Design review of a minibinder against a glycosyl transferase

The target is a bacterial glycosyl transferase family 1 domain-containing protein.

Target sequence: MIFFGFVNWFKGADFFVDAYSNIEKILGKKVRFIIAGGKSPTMQDKLFYHKYFASVLEKIYASKNVSITGYVPQEKIGTYFSAADLVVLPYRNFMTASGVFSLVFSYKKPFIVSSEIGEIFDETDFKKAFESAGLKKENVIFSLNKKSCLTVTENVLKDGLKPKMKNVAQIIRRERNYKNTALLYEKLIFNEAIVLNKIPAVGYTKAYEQ

Starting binder sequence: SLKAKFTEVMKRRGLQDFELTYDYVGERLDAKGVSPKKKSEILSLLRKTKDDFYNENRDYLQI

Backbone model:
């Protein structure tokens, strides 16, 4: 199991440790829990962050089954994601622009997310991907409490969900490619020009419908 | 504003492969006959918006 990224309160690093600290086996198999990351470079000089990070380290050292790597250089990211059986995103705040989410789909990894960020799966492309793969979003969403987190973790590690999650990742990776993202920017550019001010029309032969 | 709309796309899609995205936007603007001056202005706004978004959201975007 892996928490990936900098140790921050809004990413729920302390929740990850608390939820898994006493878990030695899942489904009769030995498990390990890894925080693949370290101190936030933008917050490390702040007193409240220094206290928070120290408290998380104390929890890790008390846990026996949770470890921390420190900063993961870009060339080693693939090693940690390839080795992970499950990526856990116990985020406390809604975040649609997560670099960790992009990596989950790039490496086609099983994942579980907190209810705080589960609404991302209501976006049209996710909704269609879940339906196409025969996966319900409720299968991968947990409430920010230990019981819910462990229940969803165990259910996802059972057979049958991993191939469906791989399918979702393949679909989203295809739908969220750089060309499709560029088309979103293009649409905004021409819609803005139509509504507010026209781009010079020389060579422009077709307006967008709206 | 257009900057605010660009920011919304970045919130939803992140900045993965931004340089490829940026170059493809330029290709699309050329294909639509946008003048070189206006294309440069639009692309400059897109890149400035990306830089601002990255700097404001480093903890969310860093791995």
């Amino acid at each position: 199991m892996i928490f990936f990224g900098f140790v921050n309160w809004f990413k729920g690093a302390d929740f990850f440790v608390d939820a898994y600290s006493n878990i030695e086996k899942i489904l009769g198999k030995k498990v390990r829990f890894i925080i693949a990351g370290g101190k936030s470079p933008t917050m490390q000089d702040k007193l409240f962050y220094h206290k928070y990070f120290a408290s998380v380290l104390e929890k890790i050292y008390a846990s026996k089954n949770v470890s921390i790597t420190g900063y993961v250089p870009q060339e080693k990211i693939g090693t940690y994601f390839s080795a992970a059986d499950l990526v856990v995103l116990p985020y406390r705040n809604f975040m649609t622009a997560s670099g960790v989410f992009s990596l989950v789909f790039s490496y086609k990894k099983p994942f579980i997310v907190s209810s705080e960020i589960g609404e991302i799966f209501d976006e049209t492309d996710f909704k269609k991907a879940f339906e196409s793969a025969g996966l319900k979003k409720e299968n991968v969403i947990f409430s920010l409490n230990k019981k819910s987190c462990l229940t969803v973790t165990e259910n996802v590690l059972k057979d049958g969900l991993k191939p469906k999650m791989k399918n979702v990742a393949q679909i989203i990776r295809r739908e969220r490619n750089y060309k499709n993202t560029a088309l979103l920017y293009e649409k905004l550019i021409f819609n803005e020009a139509i509504v507010l001010n026209k781009i010079p029309a020389v060579g422009y032969t077709k307006a967008y419908e709206q | 504003s257009l900057k605010a709309k660009f920011t919304e796309v970045m919130k939803r899609r992140g900045l993965q492969d931004f340089e490829l995205t940026y170059d493809y936007v330029g290709e699309r603007l050329d294909a639509k006959g946008v003048s070189p001056k206006k294309k440069s202005e639009i692309l400059s706004l897109l890149r400035k918006t990306k830089d601002d978004f990255y700097n404001e959201n480093r903890d969310y975007l860093q791995i």

All structures and binding effects described here are inferred by computation, not observed.

The first mutant changes binder tyrosine 24 to arginine and glutamine 62 to glutamate. Tyr24, in helix 2, rests on target Tyr178, Lys179 and Ala182, while Gln62, in the tail, touches target Phe6. The predicted effect on binding is favorable, and the pair becomes the baseline. Arg24 keeps Tyr178 and Ala182, while Glu62 only grazes target Phe6, Lys11 and Pro41 in this model. These contacts do not explain the gain.

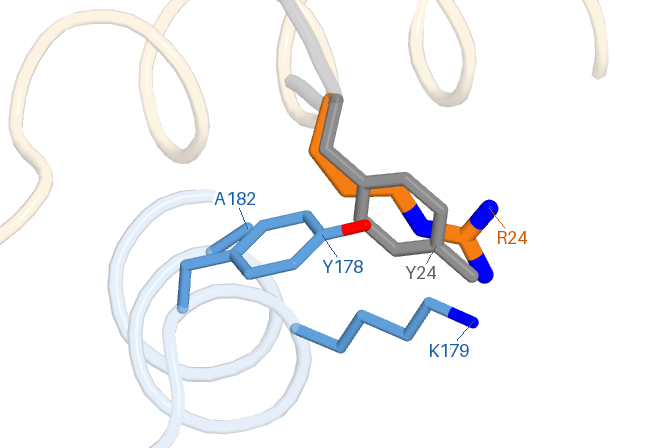
Tyrosine 24 (gray) to arginine (orange), with target Tyr178, Lys179 and Ala182 in blue. The close-ups each come from a single predicted structure, whose polar contacts are dashed; the discussion ignores those that don't recur across predictions.

The second mutant changes glutamate 8 to aspartate and leucine 61 to valine. Glu8, in helix 1, has no lasting target contact, and Leu61, in helix 3, touches target Ala97. Introducing both is expected to lower binding, so neither is kept. Asp8 also lacks a partner, and Val61 merely brushes target Gly99, perhaps because valine has less reach.

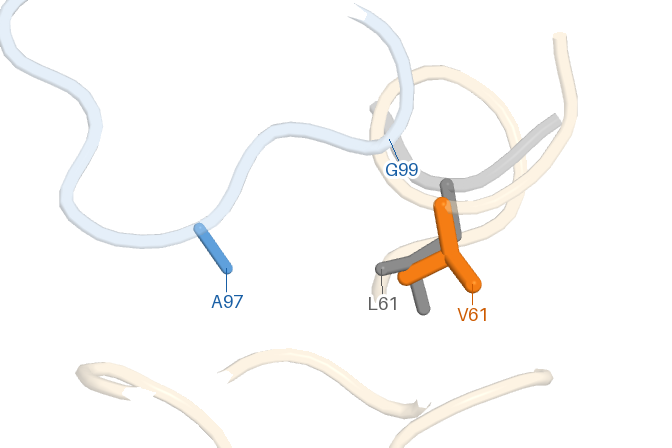
Leucine 61 to valine, with target Ala97 and Gly99.

The third mutant changes arginine 24, which lies against target Tyr178 and Ala182, to histidine. This variant is predicted to lose much of its affinity and is dropped. No reliable bound structure emerges, so contacts cannot supply a reason.

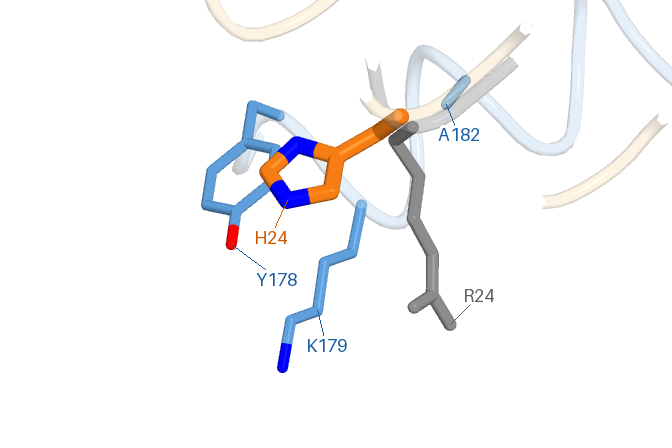
Arginine 24 to histidine, overlaid on the baseline pose, with target Tyr178, Lys179 and Ala182.

The fourth mutant changes leucine 2 to tyrosine and leucine 29 to asparagine. Leu2, in helix 1, touches target Leu188 and Glu192, and Leu29, in helix 2, covers target Ile189 and Phe190. The substitutions sharply reduce computed affinity, and the baseline stands. The binder cannot be placed with confidence. A polar asparagine may suit the hydrophobic patch poorly, or tyrosine may be too bulky.

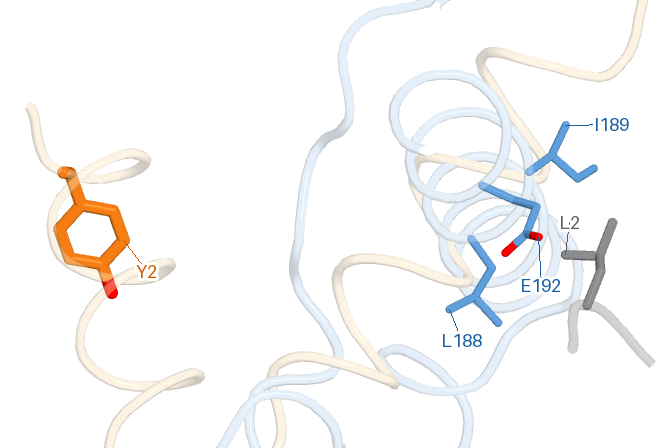
Leucine 2 to tyrosine, overlaid on the baseline pose, with target Leu188, Ile189 and Glu192.

The fifth mutant changes glutamine 16 to glutamate and tyrosine 60 to leucine. Gln16, in a loop, skims target Ser102 and Ser106. Tyr60, in helix 3, sits on target Phe10 and Met95 and shares a backbone hydrogen bond with Gly99. The modelled effect on binding is favorable, and both mutations join the baseline. Glu16 hydrogen bonds to target Ser98 and the Gly99 backbone. Leu60 keeps Phe10 and Met95, adds target Asn93, and bonds through its backbone to Thr96. A carboxylate is a good hydrogen bond acceptor and leucine preserves hydrophobic contact with less bulk, so either could contribute.

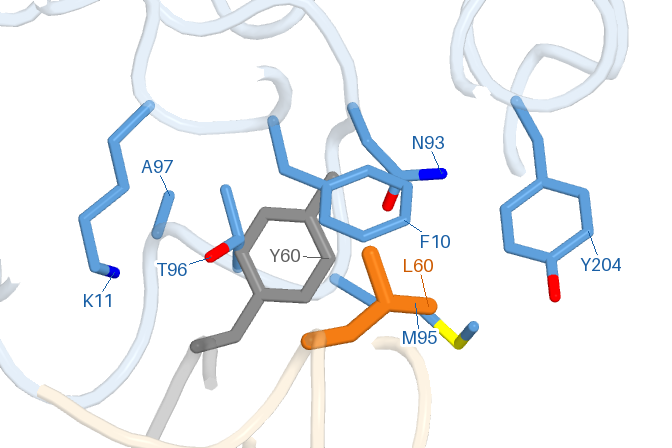
Tyrosine 60 to leucine, with target residues including Phe10, Asn93, Met95 and Thr96.

The sixth mutant changes binder phenylalanine 6 to leucine and aspartate 17 to leucine. The phenylalanine, in helix 1, spans target Tyr185, Leu188 and Ile189, while loop residue Asp17 just reaches target Tyr178. Introducing the pair is predicted to lower binding greatly, and it is set aside. Leu17 settles against Tyr178, but Leu6 loses Ile189. Poorer coverage of that hydrophobic surface is a plausible cause, though the two effects cannot be separated.

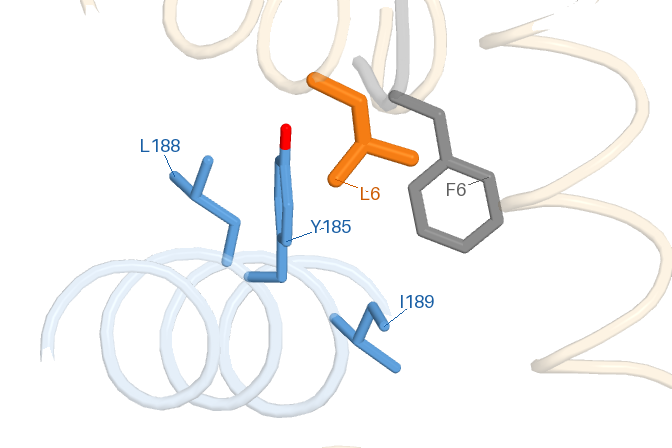
Binder phenylalanine 6 to leucine, with target Tyr185, Leu188 and Ile189.

The seventh mutant changes valine 9 to threonine and threonine 21 to leucine. Val9, in helix 1, touches target Leu184 and Tyr185, and Thr21, in helix 2, meets target Thr181, Ala182 and Tyr185. The variant suffers a large loss of predicted affinity and is not kept. It has no dependable bound model. A hydroxyl in a nonpolar contact or crowding by leucine might be responsible.

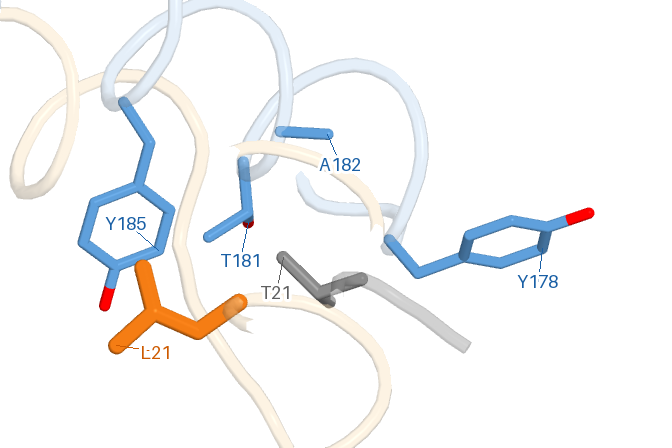
Threonine 21 to leucine, overlaid on the baseline pose, with target Tyr178, Thr181, Ala182 and Tyr185.

The eighth mutant changes threonine 21 to isoleucine, at the same contact with target Thr181, Ala182 and Tyr185. The substitution is roughly neutral for computed affinity, and Thr21 stays. Ile21 keeps those partners and adds target Tyr178, while binder Val25 loses Tyr185. The hydroxyl appears dispensable, and the beta-branched shape common to both residues may matter more.

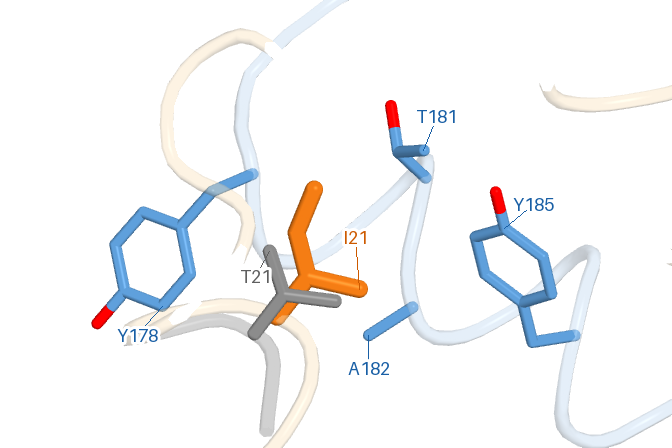
Threonine 21 to isoleucine, with target Tyr178, Thr181, Ala182 and Tyr185.

The ninth mutant changes lysine 5 to phenylalanine and isoleucine 63 to phenylalanine. Lys5, in helix 1, leans on target Leu188. The terminal Ile63 touches target Phe4 and Gly99 and bonds backbone to backbone with target Phe6. The predicted effect on binding is unfavorable, so the baseline holds. Phe5 retains Leu188, and Phe63 adds target Ile77, Val100 and Leu103 but gives up the backbone bond. The ring may gain its contacts by displacing the tail, although position 5 could also be at fault.

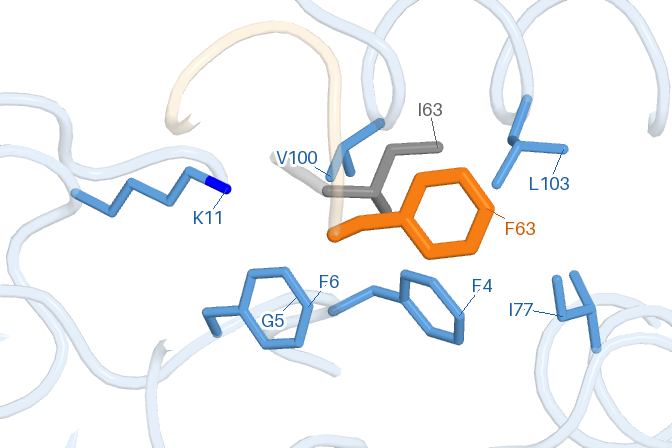
Isoleucine 63 to phenylalanine, with target residues including Phe4, Phe6, Ile77, Val100 and Leu103.

The tenth mutant changes leucine 20 to phenylalanine and glutamate 62 to valine. Leu20, in helix 2, touches target Tyr178. In the current baseline, Glu62 lies against target Phe6 and hydrogen bonds to target Asn8, Ser40 and Thr42, and through its backbone to target Lys11. Introducing these mutations is expected to weaken binding severely, and both are discarded. Phe20 still meets Tyr178, whereas Val62 keeps only a glancing contact with target Phe6. The likelier cause is the lost polar network, which a valine side chain cannot form.

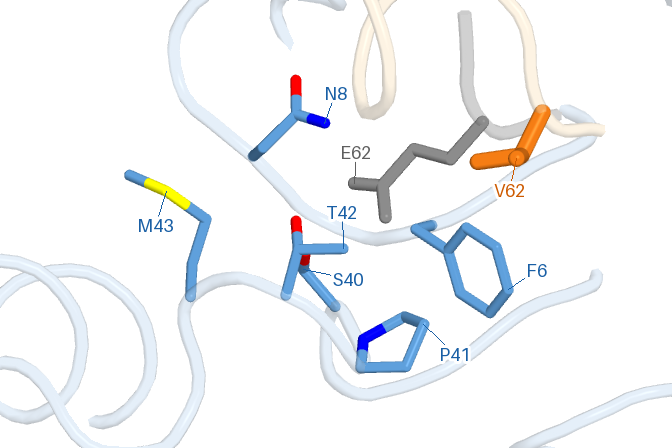
Glutamate 62 to valine, with target residues including Phe6, Asn8, Ser40 and Thr42.

The eleventh mutant changes arginine 24 to histidine on the current baseline, where the arginine touches target Tyr178, Lys179 and Ala182. The variant loses a great deal of modelled affinity, and Arg24 stays. His24 reaches the same residues, so the local contacts do not explain the drop. Still, histidine has now fared badly in two backgrounds, suggesting that arginine's length or charge matters.

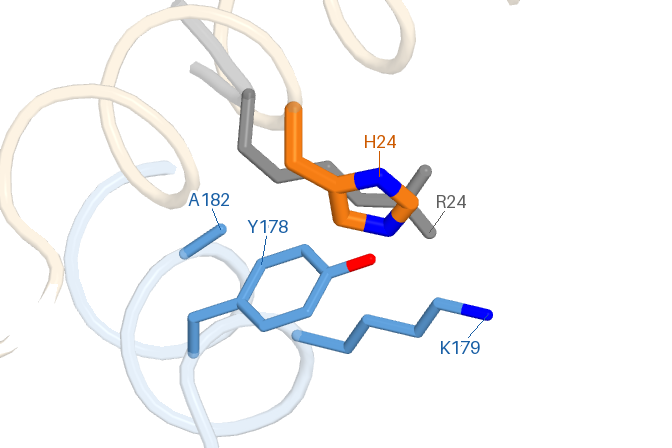
Arginine 24 to histidine, with target Tyr178, Lys179 and Ala182.

The twelfth mutant changes binder lysine 11 to glutamate and glutamate 62 to arginine. The lysine, in helix 1, touches target Met95, and Glu62 holds its bonds to target Asn8, Ser40 and Thr42. These charge reversals strongly reduce predicted affinity and are not adopted. Glu11 finds no stable partner, and Arg62 only brushes target Phe6. As with valine, the hydrogen bonds disappear, which points to position 62 without isolating it.

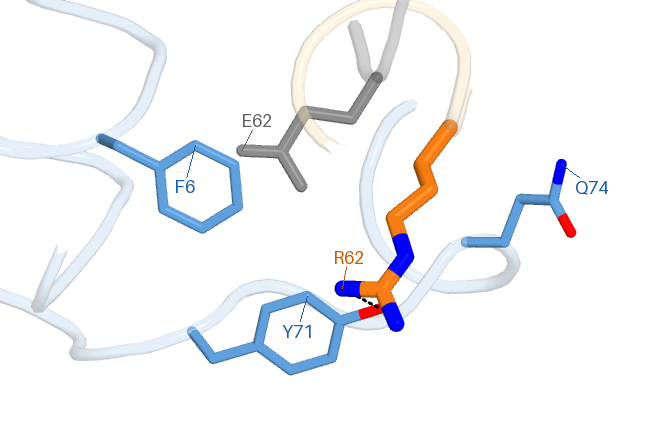
Glutamate 62 to arginine, with the baseline binder overlaid on the new pose beside target Phe6, Tyr71 and Gln74.

The thirteenth mutant changes arginine 13 to lysine. Arg13, in helix 1, lies against target Leu184 and, despite their like charges, target Arg176. The computed effect on binding is highly unfavorable, so Arg13 remains. Lys13 touches target Thr181 and Leu184 and stays near Arg176 without resting on it, while binder Arg12 loses a salt bridge to target Glu123. Flat guanidinium groups can stack, so lysine may keep the repulsion while forfeiting the contact that offsets it.

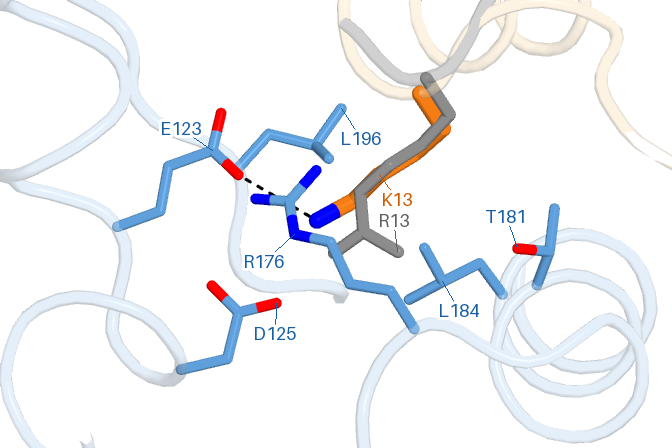
Arginine 13 to lysine, with target residues including Glu123, Arg176, Thr181 and Leu184.

The fourteenth mutant changes glutamate 8 to aspartate and lysine 32 to arginine. Glu8 now grazes target Leu196, and Lys32, in helix 2, touches target Phe190 and forms a salt bridge with Glu186. Introducing both is predicted to lower binding steeply, and the baseline is unchanged. Asp8 still grazes Leu196, and Arg32 keeps its partners and adds a bridge to target Glu192, so these contacts do not account for the loss. Aspartate is a poorer helix former than glutamate, which could affect both mutants carrying Asp8.

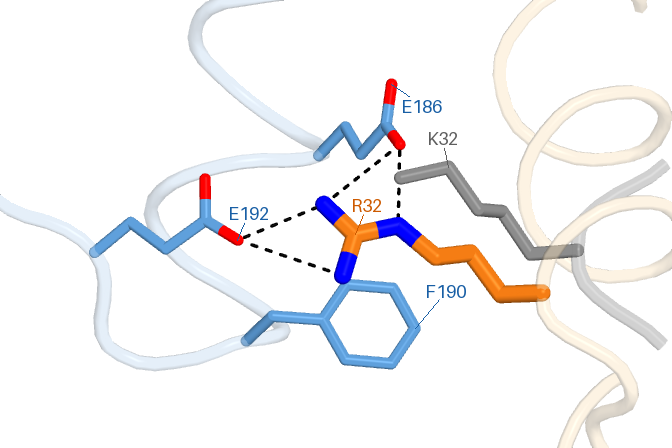
Lysine 32 to arginine, with target Glu186, Phe190 and Glu192.

The fifteenth mutant changes glutamate 16 to asparagine and lysine 32 to valine. Glu16 bonds to target Ser98 and Gly99, and Lys32 engages target Glu186 and Phe190. The variant keeps about the same predicted affinity and does not replace the baseline. Asn16 bonds to the Ser98 backbone, and Val32 retains Phe190 without the salt bridge. Neither charge seems essential, unless opposing effects cancel.

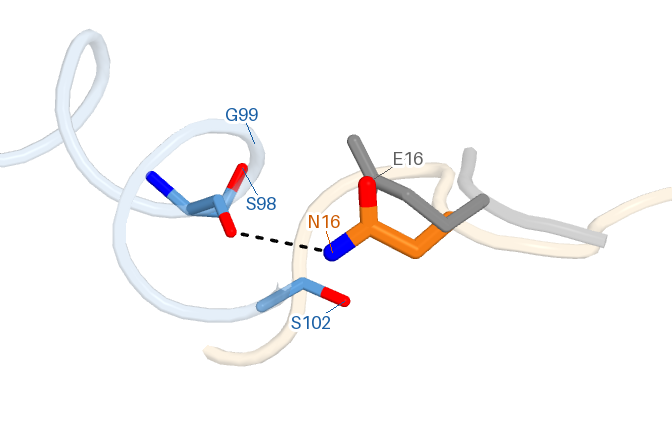
Glutamate 16 to asparagine, with target Ser98, Gly99 and Ser102.

The sixteenth mutant changes isoleucine 63 to leucine. Ile63 touches target Phe4 and Gly99 and has its backbone bond with target Phe6. The substitution enhances modelled affinity and enters the baseline. Leu63 preserves all of this while also nestling against target Phe6 and Val100. Moving the branch one carbon outward probably improves the hydrophobic fit without disturbing the backbone.

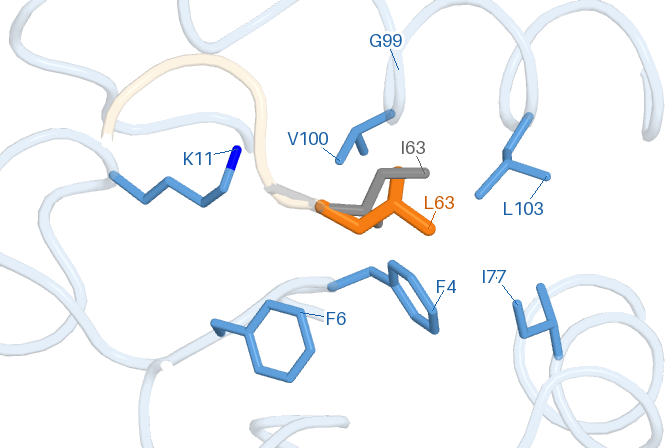
Isoleucine 63 to leucine, with target residues including Phe4, Phe6, Gly99 and Val100.

The seventeenth mutant changes alanine 4 to glutamate and leucine 60 to tyrosine. Ala4, in helix 1, makes no consistent target contact, while Leu60 touches target Phe10, Asn93 and Met95 and bonds to Thr96. The expected effect on binding is very unfavorable, and neither mutation is kept. Glu4 remains without a partner. Tyr60 trades Asn93 and Thr96 for target Tyr91 and Gly99, and binder Glu16 loses its hold on target Ser98. The larger ring may disrupt this region, though an effect of Glu4 is not excluded.

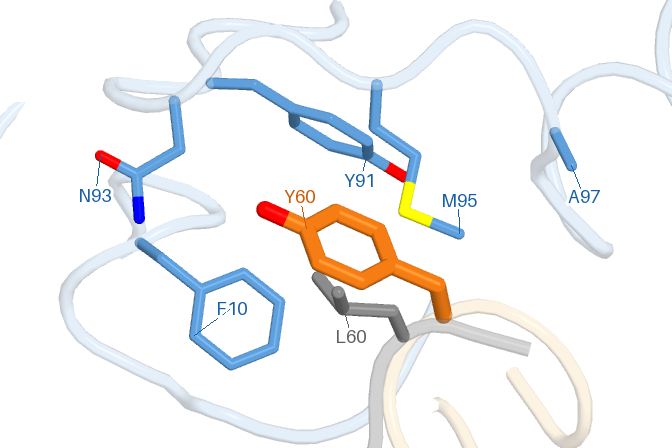
Leucine 60 to tyrosine, with the baseline binder overlaid on the new pose beside target Phe10, Tyr91, Asn93, Met95 and Ala97.

The best design is the sixteenth mutant, which carries glutamine 16 to glutamate, tyrosine 24 to arginine, tyrosine 60 to leucine, glutamine 62 to glutamate and isoleucine 63 to leucine. It is predicted to bind far better than the starting binder, and its interface is modelled with confidence.

Final binder sequence: SLKAKFTEVMKRRGLEDFELTYDRVGERLDAKGVSPKKKSEILSLLRKTKDDFYNENRDLLEL

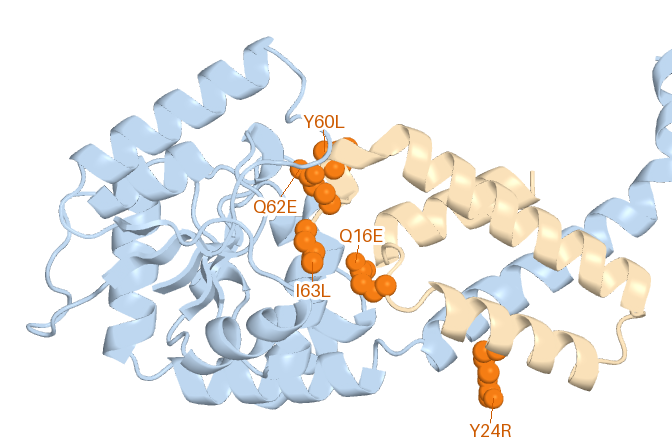
The final complex, with the target in pale blue, the binder in pale orange and the side chains that differ from the start as orange spheres.

The predictions favor a binder that covers two parts of this target. Along the target helix from Tyr178 to Phe190, they favor hydrophobic side chains such as binder Leu2, Phe6, Val9 and Leu29, with threonine or isoleucine at position 21 and arginine at 13 and 24. In the region around target Phe4, Phe10, Thr42 and Met95, they favor leucine at binder positions 60 and 63, a hydrogen-bonding glutamate at 62, and an intact backbone bond to target Phe6. Binder position 16 appears to accept glutamate or asparagine, and position 32 lysine or valine.

The clearest changes to avoid in the binder are lysine at 13 and histidine at 24, each tested alone. Paired mutations argue, less certainly, against polar residues at 9 and 29, a smaller residue at 6, aspartate at 8, aromatic rings at 60 and 63, and valine or arginine at 62. Added contacts alone are a poor guide to predicted affinity, since mutants that gain a salt bridge or broader hydrophobic contact can still fare worse.